# Side-chain swaps in a nanobody against dimethylarginine dimethylaminohydrolase

Target, N(G),N(G)-dimethylarginine dimethylaminohydrolase from Chloroflexota: MTFSQALLRRPAATMVAGITTAALGLPDYQLALAQHHQYDLALQAAGLTTTVLEALPDFPDSVFVEDCAVLAGSLAVLTRPGAGSRRGEELAIRAALEGIFSQVLQIEAPATLDGGDICQIDDHFLLGVSARTDRAGAEALAALLTEKGFSSEPVDITSWSGILHLKSAINYLGDGMLLVDERLARHPAIARYECILVPQQEAYAANSLRVNDRVLVPAGFSLTQKKISQAGLRTVSLNMSEFQKLDGGLSCLSLRW

Starting nanobody (VHH): EVQLVESGGGVVQPGGSLRLSCAASGFTFSSYNLYWYRQAAGIERELIASIKRDGIAQYVDSVKGRFTISRDNSENTMYLQMNSLRAEDTGLYYCAAAPRNDDWDGPVKFYWGQGTLVTVSS

Predicted structure:
Amino acid sequence: MTFSQALLRRPAATMVAGITTAALGLPDYQLALAQHHQYDLALQAAGLTTTVLEALPDFPDSVFVEDCAVLAGSLAVLTRPGAGSRRGEELAIRAALEGIFSQVLQIEAPATLDGGDICQIDDHFLLGVSARTDRAGAEALAALLTEKGFSSEPVDITSWSGILHLKSAINYLGDGMLLVDERLARHPAIARYECILVPQQEAYAANSLRVNDRVLVPAGFSLTQKKISQAGLRTVSLNMSEFQKLDGGLSCLSLRW
Amino acid sequence: EVQLVESGGGVVQPGGSLRLSCAASGFTFSSYNLYWYRQAAGIERELIASIKRDGIAQYVDSVKGRFTISRDNSENTMYLQMNSLRAEDTGLYYCAAAPRNDDWDGPVKFYWGQGTLVTVSS
């Protein structure tokens, strides 16, 4: 879980038109900008050099850049978002990635893939099959990962009630340890790892983010934060309320390498 | 050609009321979600209220209980009733329209009006 670089995108004032299943009210744009800035500072404090791209007003969800690419070693794979209103966001980050990664490929139509469904565990990738990532998209990514010496396996999450992306429920904390929504702990692809279980009432906190020597945790989820600390990991809590209103978590706000 | 034309702005005392209108043309009004944004001097415009095509209205906390957004699809017009106005409500008020994101392929293009000025001063 060692990173030196991150790519972010400024929230657009149009973010209210973004896709959400949350019934938590309208995002406050100035508060969202402040929370995004604190997230950027937290990544820098963890040792990352950050690049923040300009807002894309025509793409209300574009702050969630994680969905736009999968990064593996020297390879960047531009995704093809499952939601039609997000198609084009992956192209808007191409130039930034081509300046950094030696090989930039893309998922081709008609396959769909959201980066939030892709959980990397060292040299192994769990590939969520979801409403946003179809089996063709997962298979296309698996082939590219294999060519680069990585392994992968599909995880069908279409039956996981209330879970949009794999990383909404499962995140890697390093050292063979997963942070996992407690409802999913028995799934075969997950049960073989050491798990820190997120209580159901704190399910949003399953999207916590390990960066270098610390774990970023959404503020207000004290049970989950305590469990992560008791496992010997340093935690930093960040206010995420305005992104939670859009079904967005900490991993969603950046691409890291 | 898409057009959104705001009207109803003006000068009002604190505690007063105004009703803004947004007349729309050039698109299928009933198929679009509609928004009111406010821009105070020196800052970016901010969402204050939305109304979806199905009539579901939402508000930011600073205007809840004081402002009411509504739409009349037969007149292609959106409204903002503003009550209990405060000095902090002073600014340019823009109406906006965008397609639904759940059955749209490609960019979610916002269309904007020219703005109508609301000044709340004693």
């Amino acid at each position: 879980m060692t990173f030196s670089q991150a790519l972010l995108r400024r929230p657009a004032a149009t973010m209210v038109a973004g896709i959400t299943t949350a019934a938590l009210g309208l995002p406050d744009y100035q508060l969202a900008l402040a929370q995004h800035h604190q997230y950027d500072l937290a990544l820098q404090a963890a040792g990352l050099t950050t690049t923040v791209l300009e807002a894309l007003p025509d793409f209300p969800d574009s702050v969630f850049v994680e969905d736009c690419a999968v990064l593996a070693g020297s390879l960047a794979v531009l995704t093809r978002p499952g939601a039609g209103s997000r198609r084009g966001e992956e192209l808007a980050i191409r130039a930034a990635l081509e300046g950094i990664f030696s090989q930039v490929l893309q998922i081709e139509a008609p396959a769909t893939l959201d980066g939030g469904d892709i959980c990397q565990i060292d040299d192994h990738f769990l590939l969520g099959v979801s409403a946003r990532t179809d089996r063709a998209g997962a298979e296309a990514l698996a082939a590219l990962l294999t060519e680069k010496g990585f392994s992968s396996e599909p995880v069908d999450i279409t039956s996981w009630s209330g879970i949009l992306h794999l990383k909404s429920a499962i995140n890697y904390l390093g050292d063979g340890m997963l942070l996992v929504d407690e409802r999913l702990a028995r799934h075969p692809a997950i049960a073989r790892y050491e798990c820190i279980l997120v209580p159901q009432q704190e399910a949003y906190a399953a999207n916590s983010l390990r960066v270098n020597d610390r774990v970023l945790v959404p503020a207000g989820f004290s049970l989950t934060q305590k469990k992560i600390s008791q496992a010997g990991l340093r935690t930093v809590s960040l206010n995420m309320s305005e992104f939670q209103k859009l079904d967005g978590g900490l991993s969603c706000l950046s691409l890291r390498w | 050609e898409v057009q959104l034309v705001e009207s109803g702005g003006g000068v009002v005392q604190p505690g007063g009321s105004l009703r803004l209108s947004c007349a729309a043309s050039g698109f299928t009004f009933s198929s679009y979600n509609l928004y009111w944004y406010r821009q105070a001097a020196g800052i970016e415009r901010e969402l204050i209220a939305s109304i979806k095509r199905d009539g579901i209205a939402q508000y930011v906390d600073s205007v809840k209980g004081r402002f009411t957004i509504s739409r009349d699809n037969s007149e292609n017009t959106m409204y903002l009733q503003m009550n209990s106005l405060r000095a902090e409500d002073t600014g340019l008020y823009y109406c906006a329209a965008a397609p639904r994101n759940d059955d749209w392929d490609g960019p979610v293009k916002f269309y904007w009006g020219q703005g109508t000025l609301v000044t709340v001063s004693s």

The site consists largely of target loops. The binder's framework, CDR1 and CDR2 meet the stretch from Arg10 to Tyr29, including hydrophobic Val16 and Leu26. CDR3 lies against part of that stretch and also reaches Asp58 to Pro60 and Gly84 to Arg87. Numbering is sequential along each chain, with no antibody scheme applied.

All structures and binding effects described here are computed predictions, and none comes from an experiment. Each variant is built on, and compared with, the working design, meaning the best one so far.

## Variant 1: W104D and V108L

Both swaps are in CDR3. Trp104 shares a backbone hydrogen bond with target Ser85, while Val108 shares one with target Asp58 and rests against Pro60 and Ser85.

The pair gives a predicted loss, so the starting sequence stays. Both backbone bonds survive and binder Ser50 gains contact with target Leu26, but Leu108 loses Ser85. A poorer fit for leucine or the new charge at 104 could be responsible.

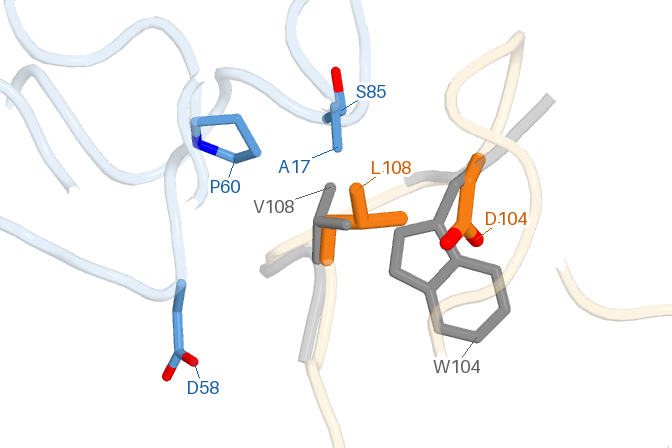
V108L and W104D near target Ala17, Asp58, Pro60 and Ser85, with old side chains gray, new ones orange and target residues blue. Only one of the repeated predictions is pictured each time, with dashes for its possible hydrogen bonds; the description keeps to bonds found in a majority of the models.

## Variant 2: N33D and W104Y

Asn33 in CDR1 has no lasting contact with the target, and Trp104 holds target Ser85 through the backbone.

A predicted loss follows, and neither swap is kept. Asp33 is no more engaged than asparagine, while Tyr104 loses the bond and only grazes target Gly84 and Ser85. The substitution may shift CDR3, though an indirect effect of Asp33 is also possible.

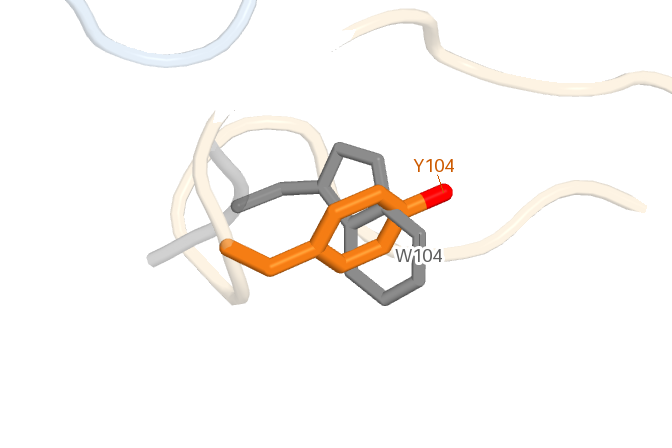
W104Y, with no target residue near enough to be drawn.

## Variant 3: V108I

Binder Val108 sits against target Pro60 and Ser85, with its backbone bonded to that of Asp58. Isoleucine adds one carbon.

This brings a predicted gain, and Ile108 enters the working design. Its partners are unchanged. Isoleucine branches next to the backbone, as valine does and leucine does not, so it plausibly preserves the local conformation while filling the space better.

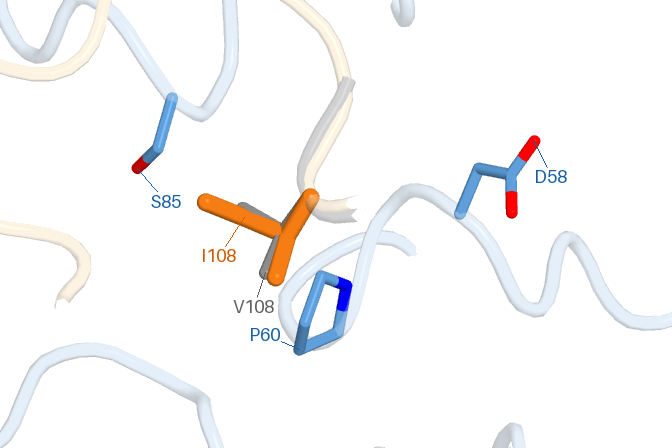
V108I beside target Asp58, Pro60 and Ser85.

## Variant 4: Y35W and D105E

Tyr35 in CDR1 leans on target Val16, and Asp105 in CDR3 forms a salt bridge with target Arg87. Both swaps enlarge the side chain.

The result is a large predicted loss, and both are dropped. Trp35 reaches target Val16 and Ala17, and Glu105 lies against Arg87 with the bridge intact. Binder Asn101 gains a hydrogen bond to target Ser85, while binder Glu44 stops packing against target Tyr29. These contacts do not explain so large a loss.

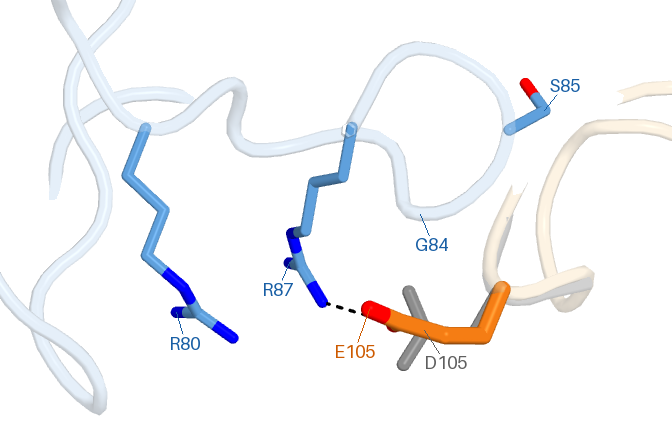
D105E with target Arg80, Gly84, Ser85 and Arg87.

## Variant 5: S50R and D105V

Ser50 in CDR2 only brushes target Leu26, while binder Asp105 pairs its charge with target Arg87.

Together the swaps yield a predicted gain, and both join Ile108 in the working design. Arg50 lies against target Val16 and hydrogen-bonds to its backbone. Val105 gives up the salt bridge and just skims target Gly84 and Ser85. Arginine's long nonpolar stem and hydrogen-donating tip seem suited to a hydrophobic patch with an available carbonyl, although this variant cannot separate the two swaps.

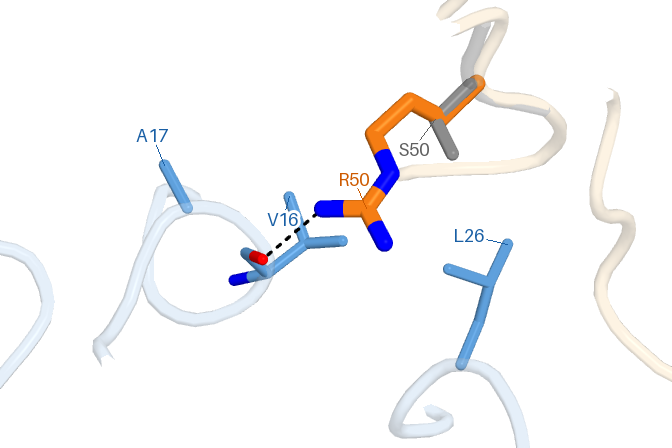
S50R beside target Val16, Ala17 and Leu26.

## Variant 6: G106A and F110Y

In CDR3, Gly106 makes a backbone hydrogen bond with target Gly84, and Phe110 covers target Thr14 and Ala17. The swaps add a methyl and a hydroxyl.

The predicted loss is large, and the working design stands. The variant has no reliable placement on the target, so its contacts cannot be read. Alanine may hinder a turn that needs glycine, or the hydroxyl may fit badly where the ring packs.

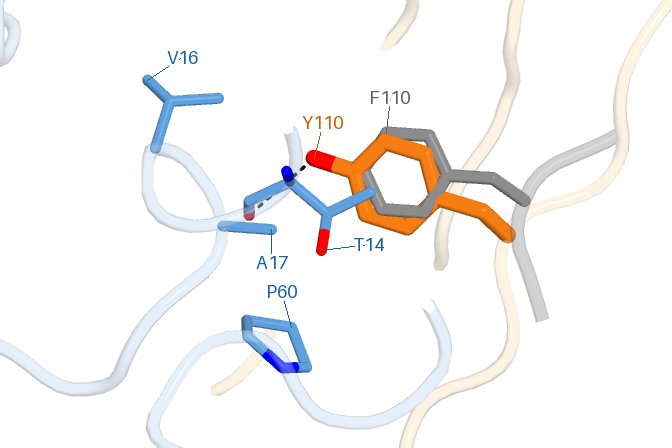
F110Y with target Thr14, Val16, Ala17 and Pro60.

## Variant 7: G106H

Here binder Gly106, the backbone partner of target Gly84, changes alone.

Histidine produces a predicted loss and is set aside. It loses the bond and makes only glancing contact with Gly84 and Ser85. Along the loop, Asn101 loses its bond to target Gly18, and both the packing of Pro107 and the backbone bond of Ile108 with target Asp58 disappear. This spread suggests that glycine's small size or flexibility lets CDR3 seat closely.

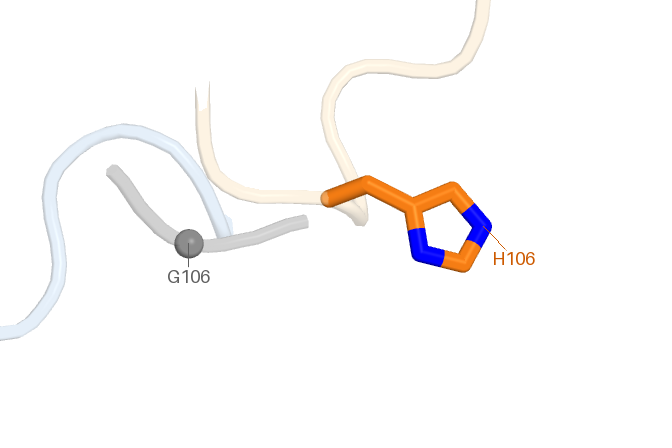
G106H, with the old binder laid onto the new pose and no target residue close enough to draw.

## Variant 8: P107F and K109N

Pro107 in CDR3 nestles against target Asp58 and Phe59, and nearby Lys109 has only slight contact with Asp58.

This variant is discarded after a large predicted loss. No dependable bound arrangement emerges. Replacing proline's compact, rigid ring with a bulky aromatic group may deform the loop, but removing a positive charge near Asp58 could also contribute.

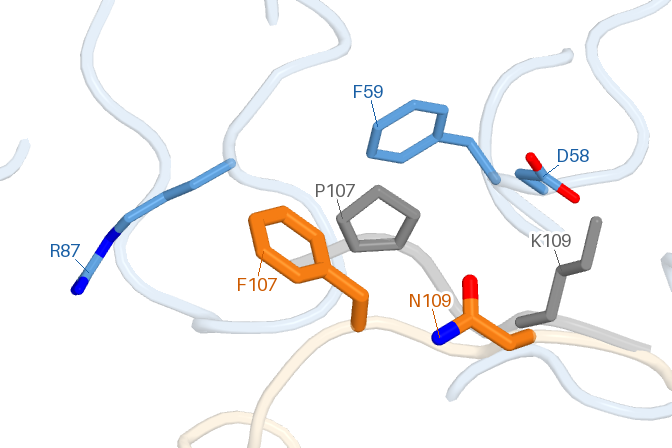
P107F and K109N laid onto the earlier design's pose, with target Asp58, Phe59 and Arg87.

## Variant 9: Y59T and P107D

The binder's Tyr59, in CDR2, lightly touches target Leu26. Its Pro107 rests on target Asp58 and Phe59.

A large predicted loss leaves the working design as it is. Thr59 remains marginal, and binder Arg50 picks up Leu26. Asp107 keeps proline's neighbors but puts a negative charge beside target Asp58. Repulsion and lost loop rigidity are likely causes, with the share of Y59T unknown.

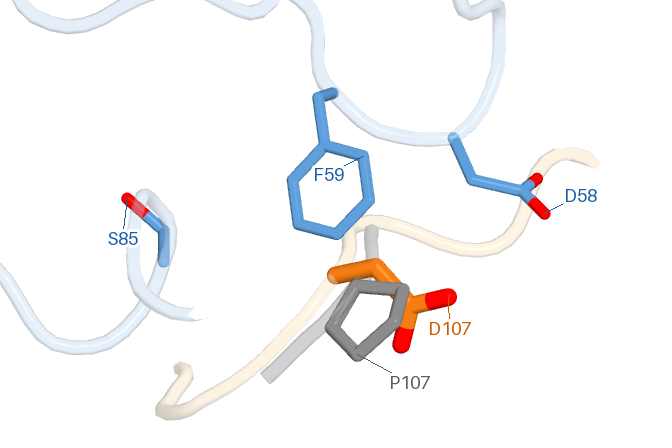
P107D next to target Asp58, Phe59 and Ser85.

## Variant 10: R50Y

Binder Arg50 lies along target Val16 and donates a hydrogen bond to its backbone.

Tyrosine causes a large predicted loss, so arginine stays. The ring contacts target Val16 and Leu26 but makes no such bond, and binder Glu46 loses its packing against target Tyr29. Hydrophobic contact alone apparently cannot replace the polar anchor that flexible arginine supplies.

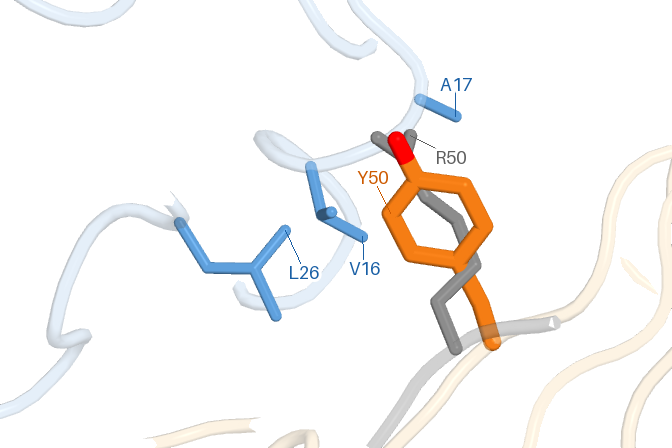
R50Y with target Val16, Ala17 and Leu26.

## Variant 11: R50S and R53K

Two CDR2 arginines change. Arg50, bonded to the backbone of target Val16, returns to serine, and Arg53, which has no persistent target partner, becomes lysine.

The outcome is a predicted loss, and both arginines are retained. Ser50 scarcely reaches target Leu26, and Lys53 finds no steady partner either. Losing the hold on Val16 is the simplest reading, and it agrees with the tyrosine result.

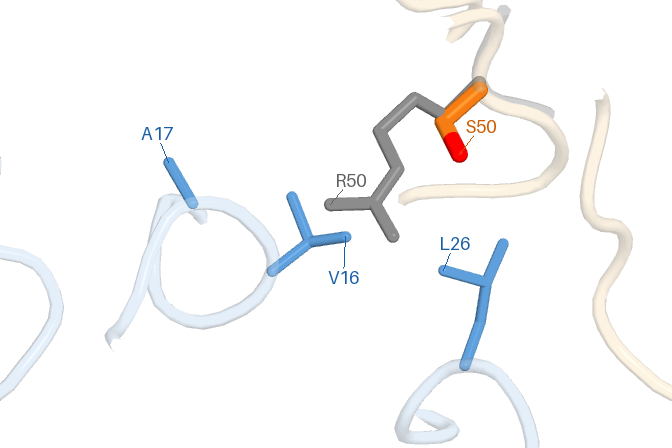
R50S near target Val16, Ala17 and Leu26.

## Variant 12: W104R and I108P

Binder Trp104 and Ile108 make backbone bonds with target Ser85 and Asp58, respectively. Ile108 also fits against Pro60 and Ser85.

The swaps bring a large predicted loss and are not carried forward. The binder's position becomes too uncertain to assign contacts. Proline lacks a backbone NH and restricts the chain, which could break the pairing with Asp58, though Arg104 may do harm too.

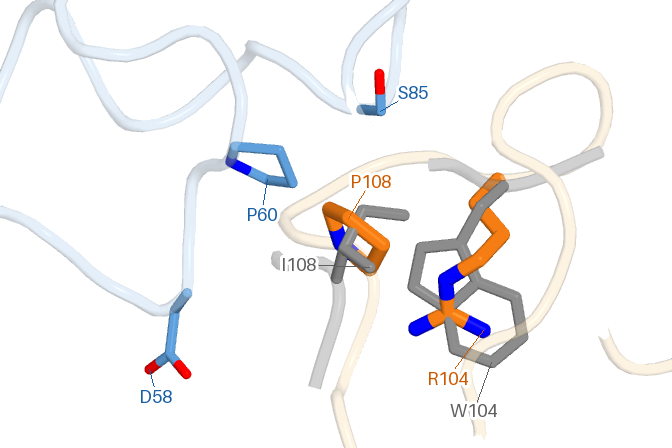
I108P and W104R with target Asp58, Pro60 and Ser85.

## Variant 13: R100I and N101H

In CDR3, Arg100 has no stable target contact. Asn101 hydrogen-bonds to the backbone of target Ala17 and Gly18 and touches Ile19.

A predicted gain takes both swaps into the working design. Ile100 has no steady partner, His101 keeps Ile19 without the hydrogen bonds, and binder Arg50 now also contacts target Leu26. The histidine ring may suit Ile19, or Ile100 may favor the bound loop shape. The contacts do not settle which matters.

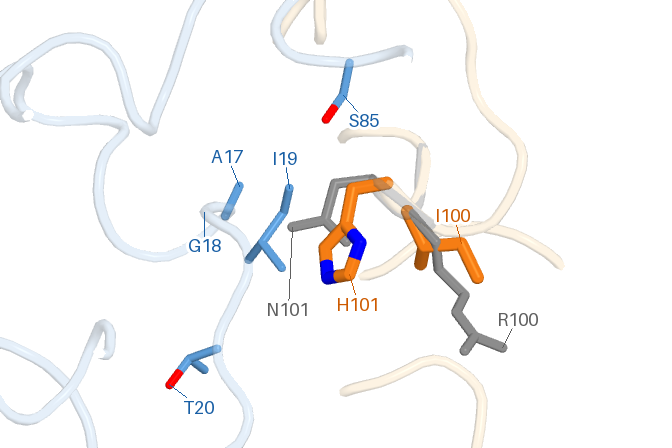
N101H and R100I near target Ala17, Gly18, Ile19, Thr20 and Ser85.

## Variant 14: R50F and F110H

Binder Arg50 now spans target Val16 and Leu26 while bonding to the Val16 backbone. Binder Phe110 sits over target Thr14 and Ala17.

Neither swap is kept, as the predicted loss is large. Phe50 retains both hydrophobic partners without the bond, and binder Leu47 loses Leu26. His110 keeps Thr14, loses Ala17 and gains a backbone hydrogen bond with target Asp58. The missing arginine anchor probably contributes, as may the more polar ring at 110.

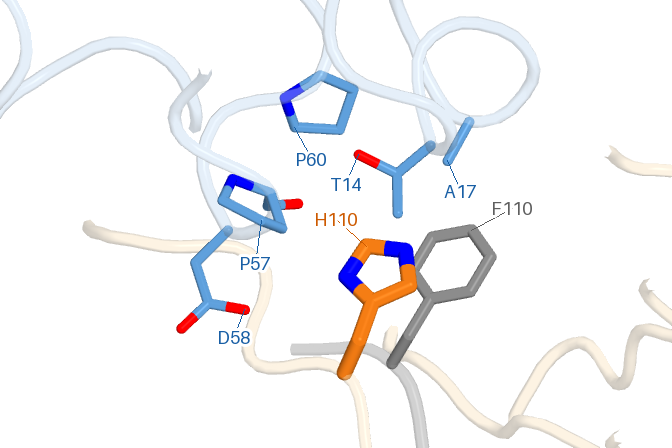
F110H with target Thr14, Ala17, Pro57, Asp58 and Pro60.

## Variant 15: Q58M

The binder's Gln58, in CDR2, rests against target Leu26. Methionine is similar in length and less polar.

It registers a predicted loss, and glutamine remains. Met58 touches target Gly25 as well as Leu26, but binder Arg50 loses both its bond and its packing with Val16. The extra local contact seems to come at the expense of a more valuable one nearby.

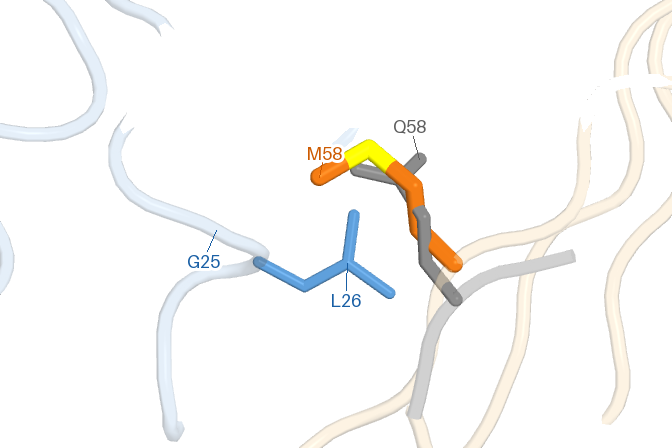
Q58M beside target Gly25 and Leu26.

## Variant 16: H101K

Binder His101 lies against target Ile19. Lysine replaces its ring with a flexible, charged chain.

The swap ends in a predicted loss, so histidine stays. Lys101 keeps Ile19 and restores the hydrogen bonds to the backbone of target Ala17 and Gly18. Those bonds may not repay the cost of immobilizing lysine and stripping water from its charge.

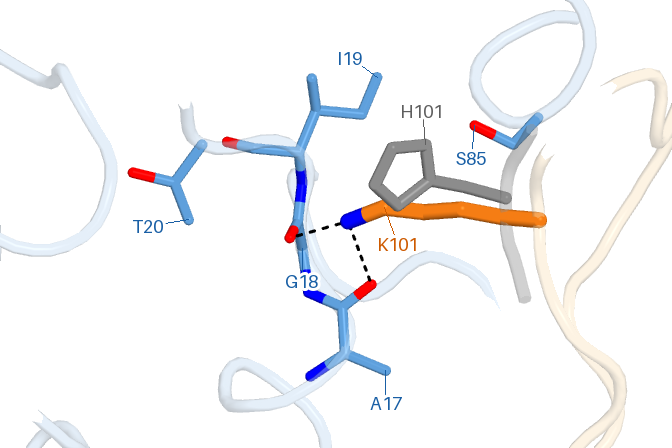
H101K near target Ala17, Gly18, Ile19, Thr20 and Ser85.

## The final design

The best design overall is variant 13, carrying S50R, R100I, N101H, D105V and V108I. It shows a large predicted gain over the start, and its interface is modelled with confidence.

Final sequence: EVQLVESGGGVVQPGGSLRLSCAASGFTFSSYNLYWYRQAAGIERELIARIKRDGIAQYVDSVKGRFTISRDNSENTMYLQMNSLRAEDTGLYYCAAAPIHDDWVGPIKFYWGQGTLVTVSS

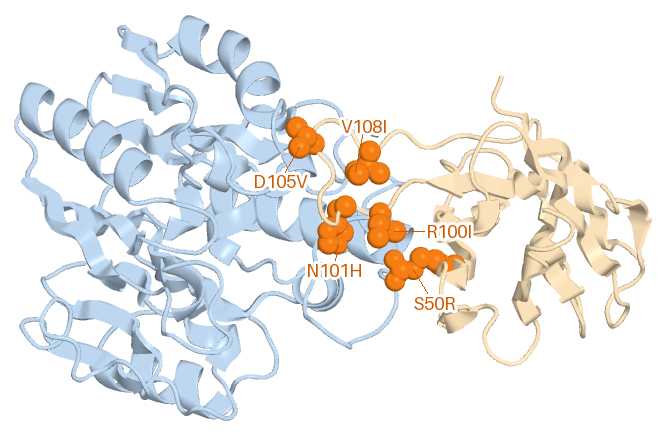
The whole final complex, with the target pale blue, the binder pale orange and side chains that differ from the start as orange spheres.

## What this target wants from a binder

At target Val16 and Leu26, the predictions favor arginine at binder position 50, which combines nonpolar packing with a bond to the backbone, and glutamine at 58 alongside it. Binder Tyr35 and Leu47 complete this patch. Framework Tyr37 bonds to target Ala13 and Glu44 pairs with target Arg10, although these two, like Leu47, are never varied.

In CDR3, the predictions favor a loop that pairs its backbone with target Ser85, Gly84 and Asp58 through Trp104, Gly106 and Ile108. Single swaps support glycine at 106, isoleucine over valine at 108, and histidine over lysine at 101. Support for Trp104, Pro107 and Phe110 comes only from paired swaps, and the salt bridge from position 105 appears dispensable.

The predictions argue against an aromatic residue at 50, neighboring swaps that dislodge Arg50, a side chain at 106, and probably an acid facing target Asp58 or proline at 108. Added contacts are an unreliable guide here, since several variants gain packing or hydrogen bonds and are still predicted to bind less well.